Scientist: The target is an FHA domain containing protein from the TACK group of archaea: MEVPRREEIYEGIHVRAEEKRARLLGPNGLTIELELGVRAFGRRDFVGYVPEEDLDYISRRHFEIKGTKEGYFIRDLGSLNGTWVNGNRIGREFVKLVNGAVIDVAEVARLRFSYESEDLGVPEI

The starting binder is a nanobody, numbered sequentially along its chain: EVQLVESGGGLVQPGGSLRLSCAASGYISSIYRTGWYRQAPGKGREFVAAIFRRGRTRYADSVKGRFTISRDNSKNTVYLQMNSLRAEDTAVYYCAAKTWGEVITRYWGQGTQVTVSS

Structure prediction before any mutation:
Amino acid sequence: MEVPRREEIYEGIHVRAEEKRARLLGPNGLTIELELGVRAFGRRDFVGYVPEEDLDYISRRHFEIKGTKEGYFIRDLGSLNGTWVNGNRIGREFVKLVNGAVIDVAEVARLRFSYESEDLGVPEI
Amino acid sequence: EVQLVESGGGLVQPGGSLRLSCAASGYISSIYRTGWYRQAPGKGREFVAAIFRRGRTRYADSVKGRFTISRDNSKNTVYLQMNSLRAEDTAVYYCAAKTWGEVITRYWGQGTQVTVSS
């Protein structure tokens, strides 16, 4: 009698490497799903998540993220109060975001960049 | 958990000076912004000045050029130097700190009275 092994059934749970979905995790439950293409971010993306008195530090067009097949890239859009990635202030040229990168927006909001599927692995037995 | 203790308030004549201190203790490594707010009788609490983790400062228009915020990291203390004081500066002054985390949390001190009177 041929009975499928249960371990072989679990081997079908492979993370598909072609799915490069990423997100920004911010204060007070802010979660932004990132897509391919270019998207600007600013003050109104933080409404309800950053205290009202701190929103004015964030420019209306503050930073920009570009999603490509090669990864995600970020640049500052000439903001008044700056954008930092892993403690380094960035300018108008795109820099690549690595998994786990910390983005500081105007020193009033901290975002974490992560790929959604990075930690899915096959259990070792 | 952050505790803030203000000191340095008092009675001063118009044109005089005071220096307020805000000593921080507890889990202070998560503080990214420390500031001063004030509340006059019958009014809401208003922003006065802030200093950020990287040293950038911000002031309310009503105090620019007269007040200076500064920090001594060795003492975990933020100062507000108040010069050219006016009657409208009379208020309870509160220190506030904001901390990073999944939830942005603000901590307040107990306040210190500043009275500008002839």
């Amino acid at each position: 009698m041929e009975v499928p092994r249960r371990e072989e059934i679990y081997e079908g749970i492979h993370v598909r490497a072609e799915e490069k979905r990423a997100r920004l995790l911010g204060p007070n439950g802010l979660t932004i799903e990132l897509e391919l293409g270019v998207r600007a971010f600013g003050r109104r993306d933080f409404v309800g998540y950053v205290p009202e008195e701190d929103l004015d530090y964030i420019s209306r067009r503050h930073f920009e993220i570009k999603g490509t097949k090669e990864g995600y890239f970020i640049r500052d859009l000439g903001s008044l109060n700056g954008t930092w990635v892993n403690g380094n202030r960035i300018g108008r040229e795109f820099v690549k975001l690595v998994n786990g990168a910390v983005i500081d927006v105007a020193e009033v909001a901290r975002l974490r960049f992560s790929y959604e599927s990075e930690d899915l692995g096959v259990p070792e037995i | 958990e952050v505790q803030l203790v203000e000191s340095g308030g008092g009675l001063v004549q118009p044109g005089g000076s005071l220096r307020l201190s805000c000593a921080a203790s507890g889990y202070i490594s998560s503080i990214y912004r420390t500031g001063w707010y004030r509340q006059a009788p019958g009014k809401g609490r208003e922003f006065v000045a802030a200093i950020f983790r990287r040293g950038r400062t911000r002031y309310a228009d009503s105090v620019k050029g007269r007040f200076t915020i500064s920090r001594d990291n060795s003492k975990n203390t933020v100062y507000l130097q108040m010069n050219s004081l006016r009657a409208e500066d009379t208020a309870v002054y509160y220190c506030a700190a904001k901390t990073w985390g999944e939830v942005i949390t603000r901590y307040w001190g107990q306040g210190t009275q500043v009275t500008v009177s002839s």

Where does it sit?

Colleague: Its CDR loops face a site that includes the target's helical E53, D54 and Y57, loop residues P27, N28, P51 and N81 nearby, and the stretch from D104 to R110. All structures and binding outcomes here are predictions from modeled complexes, not measurements. Each variant is compared with its parent, the best design up to that point.

Scientist: Is R56N predicted to be harmful or helpful?

Colleague: Harmful, apparently. The binder's R56, in CDR2, hydrogen-bonds to the target's N81. Asparagine can form hydrogen bonds too, but may be too short here, and the variant has no reliable placement on the target.

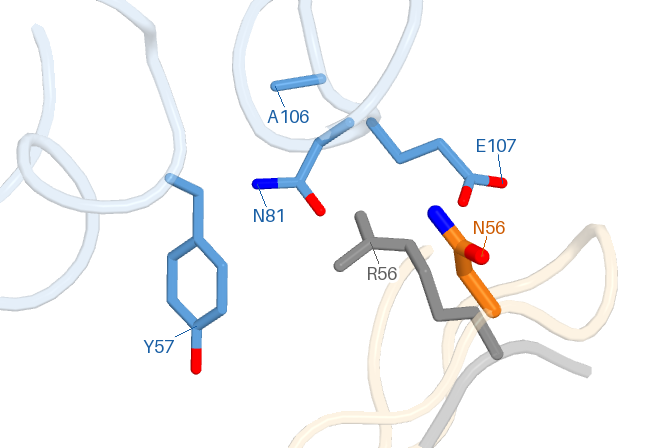
R56N near the target's Y57, N81, A106 and E107, with the old side chain gray, the new one orange and target residues blue. Each close-up shows one of several predicted models, with close polar atoms joined by dashes; the discussion ignores those that don't recur across predictions.

Scientist: Tell me whether R58H+W100M is expected to gain or lose affinity.

Colleague: It gains predicted affinity and becomes the parent. In CDR2, H58 keeps arginine's contact with the target's Y57 and adds a hydrogen bond to it. In CDR3, M100 lies against the target's V108, A109 and R110 as tryptophan does, but no longer reaches E107. The binder's R53 also stops sitting close to the like-charged R110. The changes come together, so neither can claim the credit alone.

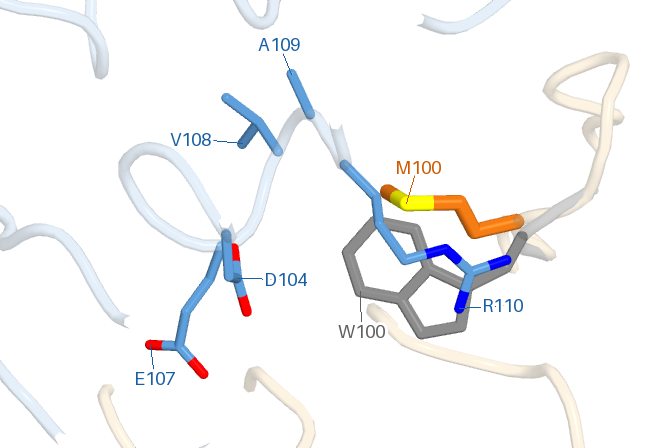
W100M with the target's D104, E107, V108, A109 and R110.

Scientist: Does F52H improve modeled binding?

Colleague: No, it is a large regression. The binder's F52, in CDR2, nestles against the target's Y57, E107 and V108. With histidine, the complex cannot be modeled with confidence. A smaller, more polar ring probably suits this partly hydrophobic patch poorly.

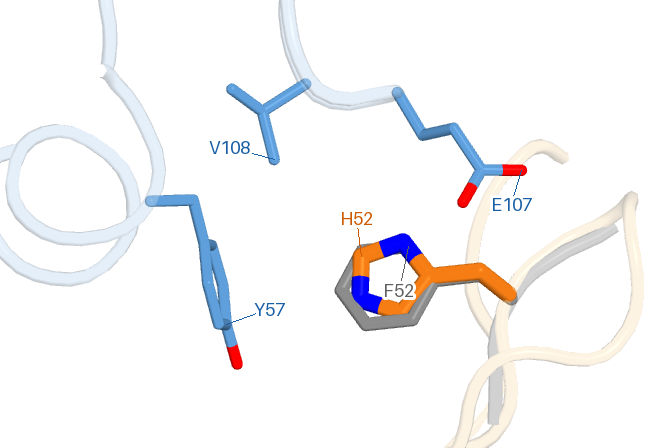
F52H with the target's Y57, E107 and V108.

Scientist: Give a verdict on Y32L+R54L: tighter, looser or the same?

Colleague: Much looser, by prediction, with no dependable binding mode. The parent's Y32, in CDR1, touches the target's E107. Its R54, in CDR2, rests against W84 and E107, forms salt bridges with D104 and E107, and makes a backbone hydrogen bond to E107. Leucine cannot pair with those acids, but this variant cannot separate the effects of its two changes.

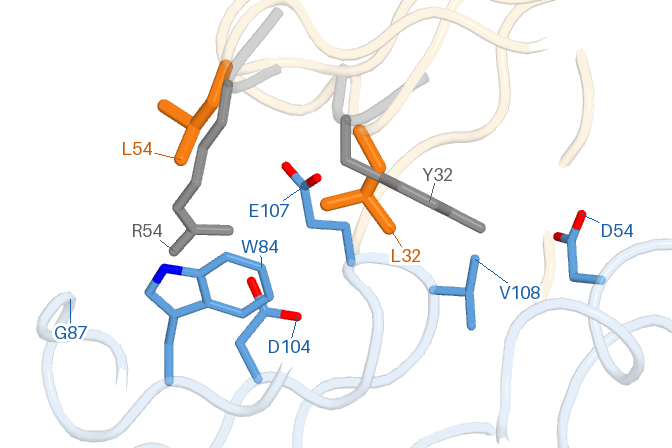
Y32L+R54L laid onto the parent's pose, with the target's D54, W84, G87, D104, E107 and V108.

Scientist: Could you tell me whether V103Y improves affinity?

Colleague: No, predicted affinity is steady, so the parent stays. The binder's V103, in CDR3, only grazes the target's N28. Tyrosine makes fuller contact, while the binder's R53 moves close to the target's R110 again. The added bulk brings no evident benefit.

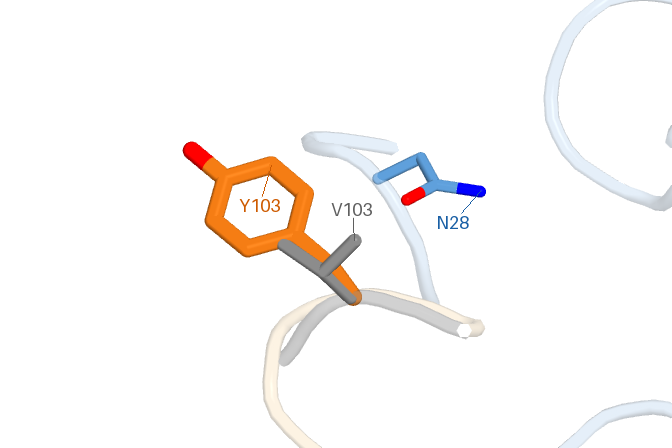
V103Y with the target's N28.

Scientist: Does R56L help or harm?

Colleague: It harms predicted binding. In this parent, R56 touches and hydrogen-bonds to the target's N81, bonds to the A106 backbone and forms a salt bridge with E107. Leucine keeps only the nonpolar contact with N81, which likely accounts for much of the loss.

Elsewhere, the binder's R54 loses its salt bridge with E107, its framework Y37 loses a hydrogen bond to E53, and its R53 approaches R110. Its Y32 trades contact with E107 for a hydrogen bond to the target's D54.

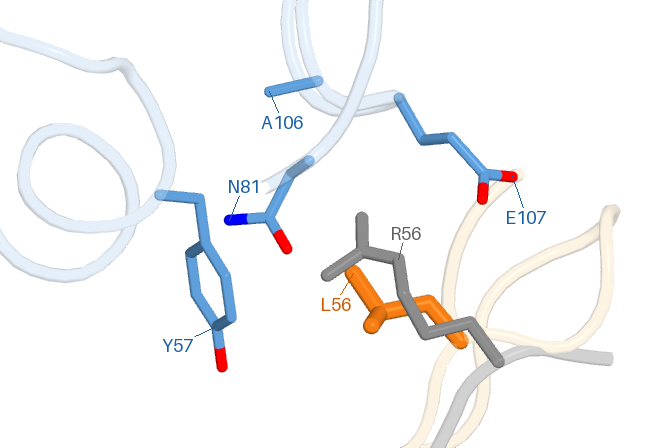
R56L with the target's Y57, N81, A106 and E107.

Scientist: Does E102A gain or lose affinity?

Colleague: Neither; computed affinity is about unchanged, and the parent stands. This CDR3 residue hydrogen-bonds to the target's N28 from backbone to backbone. Alanine preserves that bond, so the acidic side chain seems dispensable.

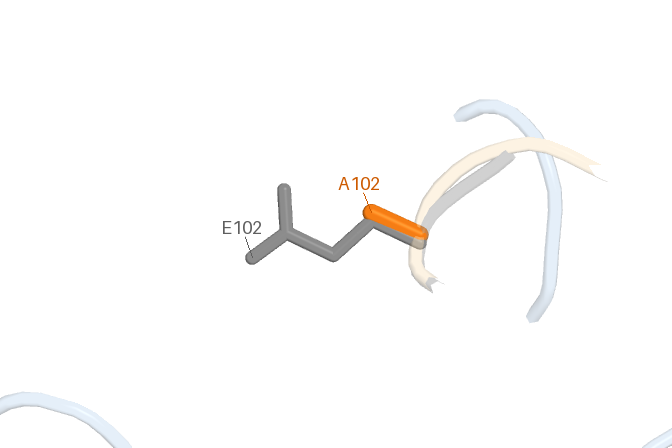
E102A, with no target residue close enough to be drawn.

Scientist: Is V103A an improvement?

Colleague: No, modeled binding is neither better nor worse, so valine stays. Alanine brushes the target's N28 just as lightly. The binder's Y32 gains a hydrogen bond to the target's D54, while its Y37 loses the one to E53. With both smaller and larger residues tolerated, position 103 looks peripheral.

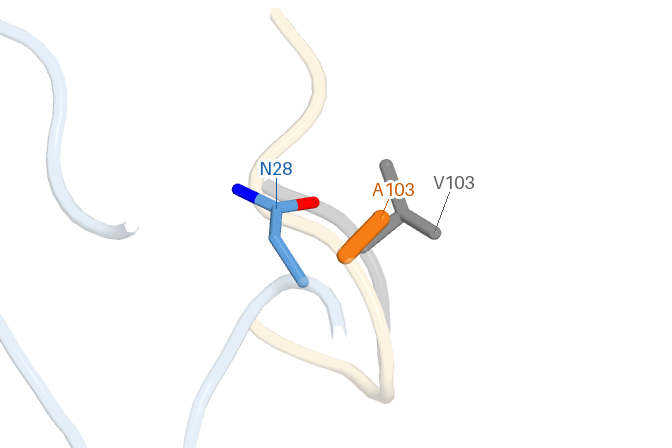
V103A with the target's N28.

Scientist: What is the verdict on R56N in the current parent?

Colleague: Looser again, in the prediction. Arginine's links to the target's N81, A106 and E107 give way to an uncertain placement of the binder. A short, neutral amide presumably lacks the reach and charge to connect those residues.

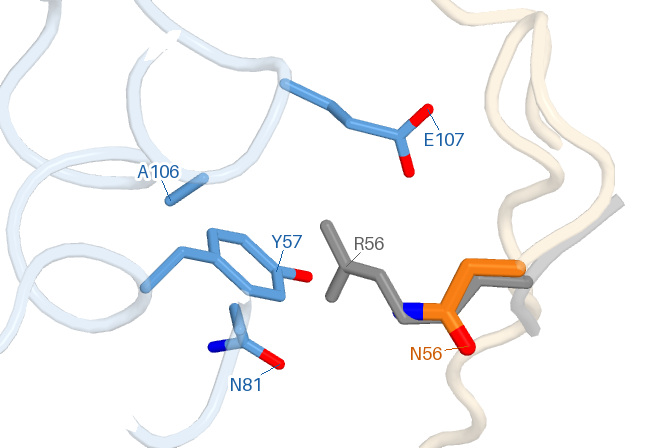
R56N with the target's Y57, N81, A106 and E107.

Scientist: Does R56H raise affinity?

Colleague: No, predicted affinity drops sharply, and no convincing complex emerges. Histidine is shorter than arginine and mostly uncharged at neutral pH. Like asparagine and leucine, it seems unable to bond to the target's N81 and A106 while pairing with E107.

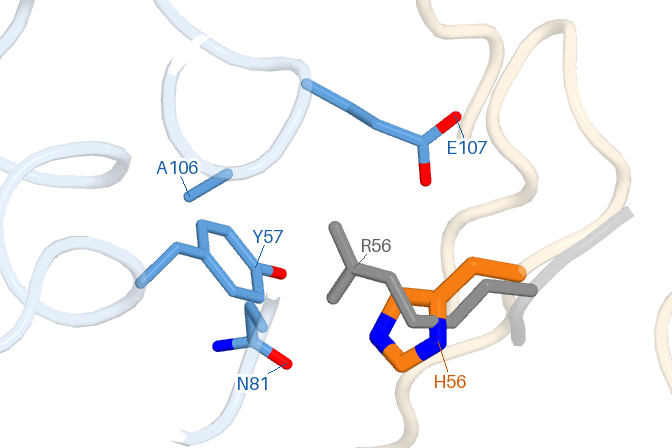
R56H with the target's Y57, N81, A106 and E107.

Scientist: Is M100Y helpful or harmful?

Colleague: Harmful, the models suggest. The binder's M100 lies along the target's V108, A109 and R110, whereas the tyrosine variant has no trustworthy pose. A rigid ring may adapt to that strand less readily than flexible methionine.

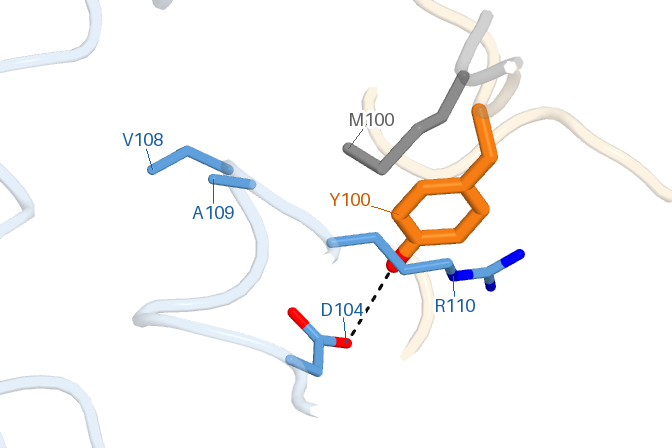
M100Y with the target's D104, V108, A109 and R110.

Scientist: Tell me whether H58V gains or loses affinity.

Colleague: Neither; expected affinity holds about level, and H58 is retained. Valine still touches the target's Y57 but cannot hydrogen-bond to it, and the binder's Y37 loses its bond to E53. Histidine's hydrogen bond therefore appears optional.

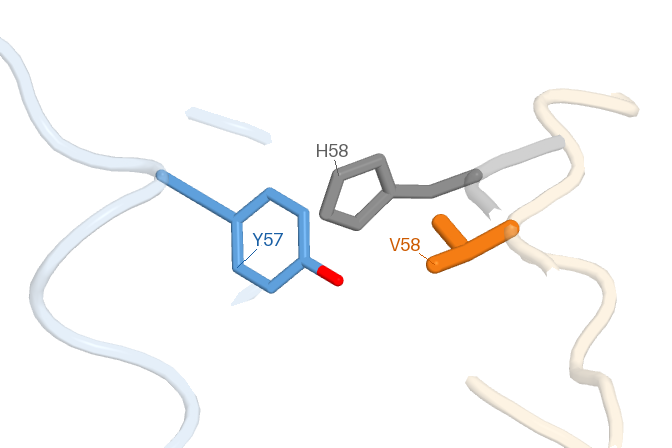
H58V with the target's Y57.

Scientist: Does R33K represent an improvement in binding?

Colleague: Yes, a predicted improvement, and it becomes the parent. In CDR1, lysine keeps arginine's salt bridge with the target's D54 but gives up contact with Y57. The binder's neighboring Y32 gains a hydrogen bond to D54. The slimmer lysine may fit better around that acid, although the same Y32 bond appears with R56L and V103A without an overall gain.

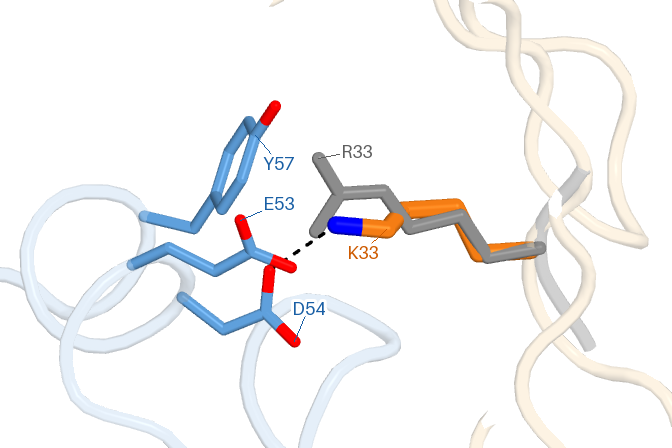
R33K with the target's E53, D54 and Y57.

Scientist: And M100F: tighter, looser or the same?

Colleague: Looser, as modeled. Phenylalanine still contacts the target's V108, A109 and R110, but the backbone hydrogen bond that M100 makes to R110 in this parent disappears. Since tyrosine also falls short, ring shape is a likelier problem than tyrosine's hydroxyl.

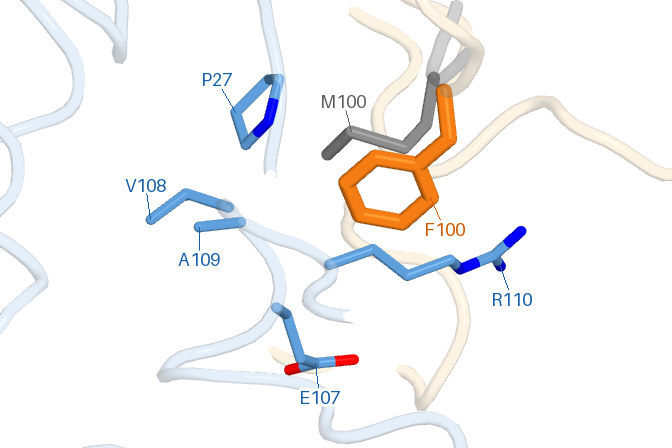
M100F with the target's P27, E107, V108, A109 and R110.

Scientist: Can you say whether F52V improves affinity?

Colleague: No, computed affinity falls steeply. Valine retains contact with the target's E107 but loses Y57 and V108, and the binder's Y37 no longer bonds to E53. Together with F52H, this suggests the position needs both size and hydrophobic character.

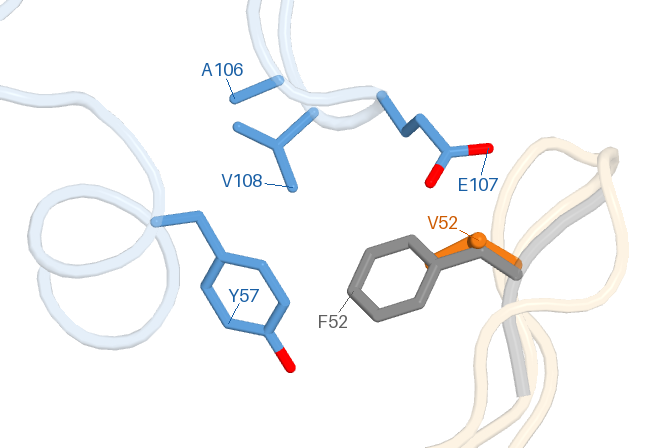
F52V with the target's Y57, A106, E107 and V108.

Scientist: Is Y32L on its own harmful or helpful?

Colleague: Very harmful, according to the prediction. The parent's Y32 hydrogen-bonds to the target's D54 and leans against V108. Leucine has neither the hydroxyl nor the ring, and the binder's position becomes uncertain. This change could thus explain the Y32L+R54L result by itself, leaving the importance of R54 unresolved.

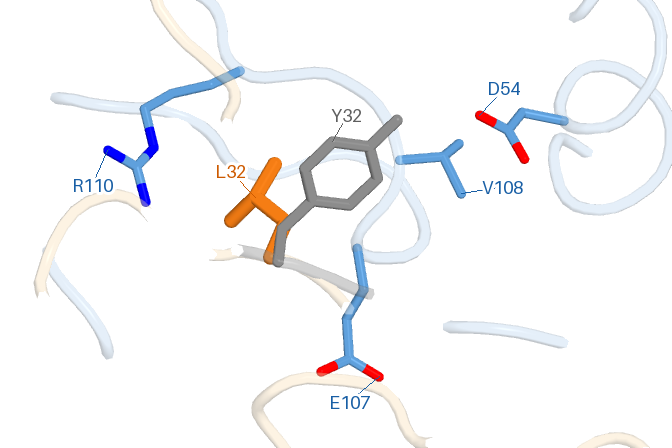
Y32L with the target's D54, E107, V108 and R110.

Scientist: Does I104H gain or lose affinity?

Colleague: It loses predicted affinity. The binder's I104, in CDR3, sits against the target's P27 and P51 and makes a backbone hydrogen bond to N28. Histidine still touches the prolines but exchanges that bond for one to the V108 backbone, while the binder's V103 presses closer to N28. The nonpolar proline rings probably favor an aliphatic partner.

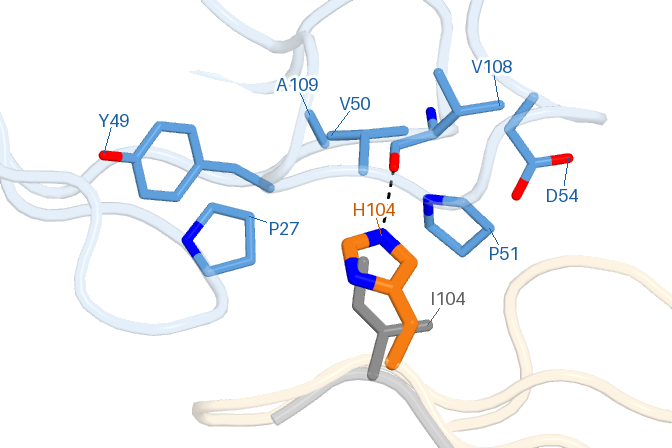
I104H with the target's P27, Y49, V50, P51, D54, V108 and A109.

Scientist: Does K98G make for better binding?

Colleague: Yes, it is a modeled improvement and is carried forward. The binder's K98, in CDR3, forms salt bridges with the target's E53 and D54, whereas glycine makes no persistent contact. The contacts do not explain the gain. Glycine might let the loop settle differently, or ease crowding of positive charges near the binder's K33 and R106, but that is conjecture.

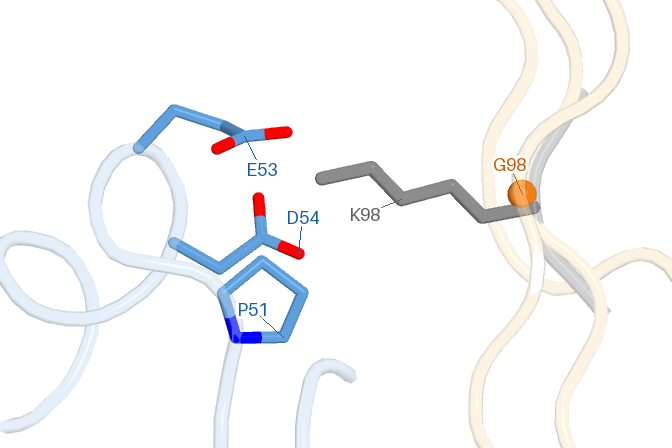
K98G with the target's P51, E53 and D54.

Scientist: Which design comes out best overall?

Colleague: The one carrying R33K+R58H+K98G+W100M. It is predicted to bind far better than the starting nanobody, with a confidently modeled interface. Its sequence is: EVQLVESGGGLVQPGGSLRLSCAASGYISSIYKTGWYRQAPGKGREFVAAIFRRGRTHYADSVKGRFTISRDNSKNTVYLQMNSLRAEDTAVYYCAAGTMGEVITRYWGQGTQVTVSS

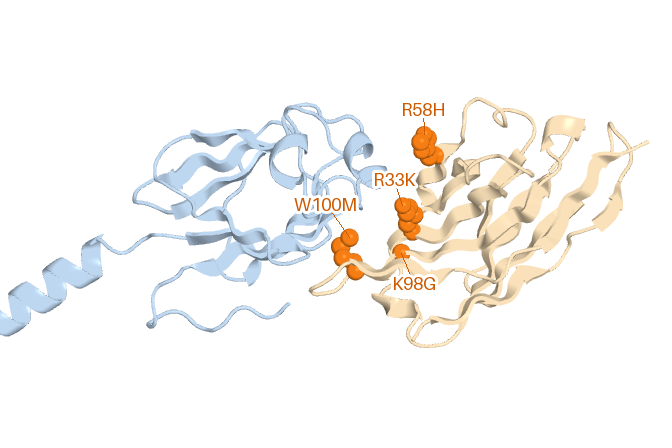
The whole final complex, with the target pale blue, the binder pale orange and side chains that differ from the start as orange spheres.

Scientist: What does this target want from a binder?

Colleague: The predictions favor aromatic residues at binder positions 32 and 52: tyrosine to reach the target's D54 and V108, and phenylalanine to span Y57, E107 and V108. They favor a long, positive arginine at 56 for N81, A106 and E107, and lysine at 33 for D54. Flexible methionine at 100 suits the V108 to R110 strand, and aliphatic isoleucine at 104 suits P27 and P51.

The binder's R54 pairs with the target's D104 and E107, and its R106 with E53, though neither is tested alone. There is more freedom at binder positions 58, 102 and 103.

The models argue against leucine at 32, smaller or more polar residues at 52, shorter neutral ones at 56, phenylalanine or tyrosine at 100, and histidine at 104. They also argue against keeping every salt bridge: at 98, they prefer glycine to a lysine that pairs with the target's acids.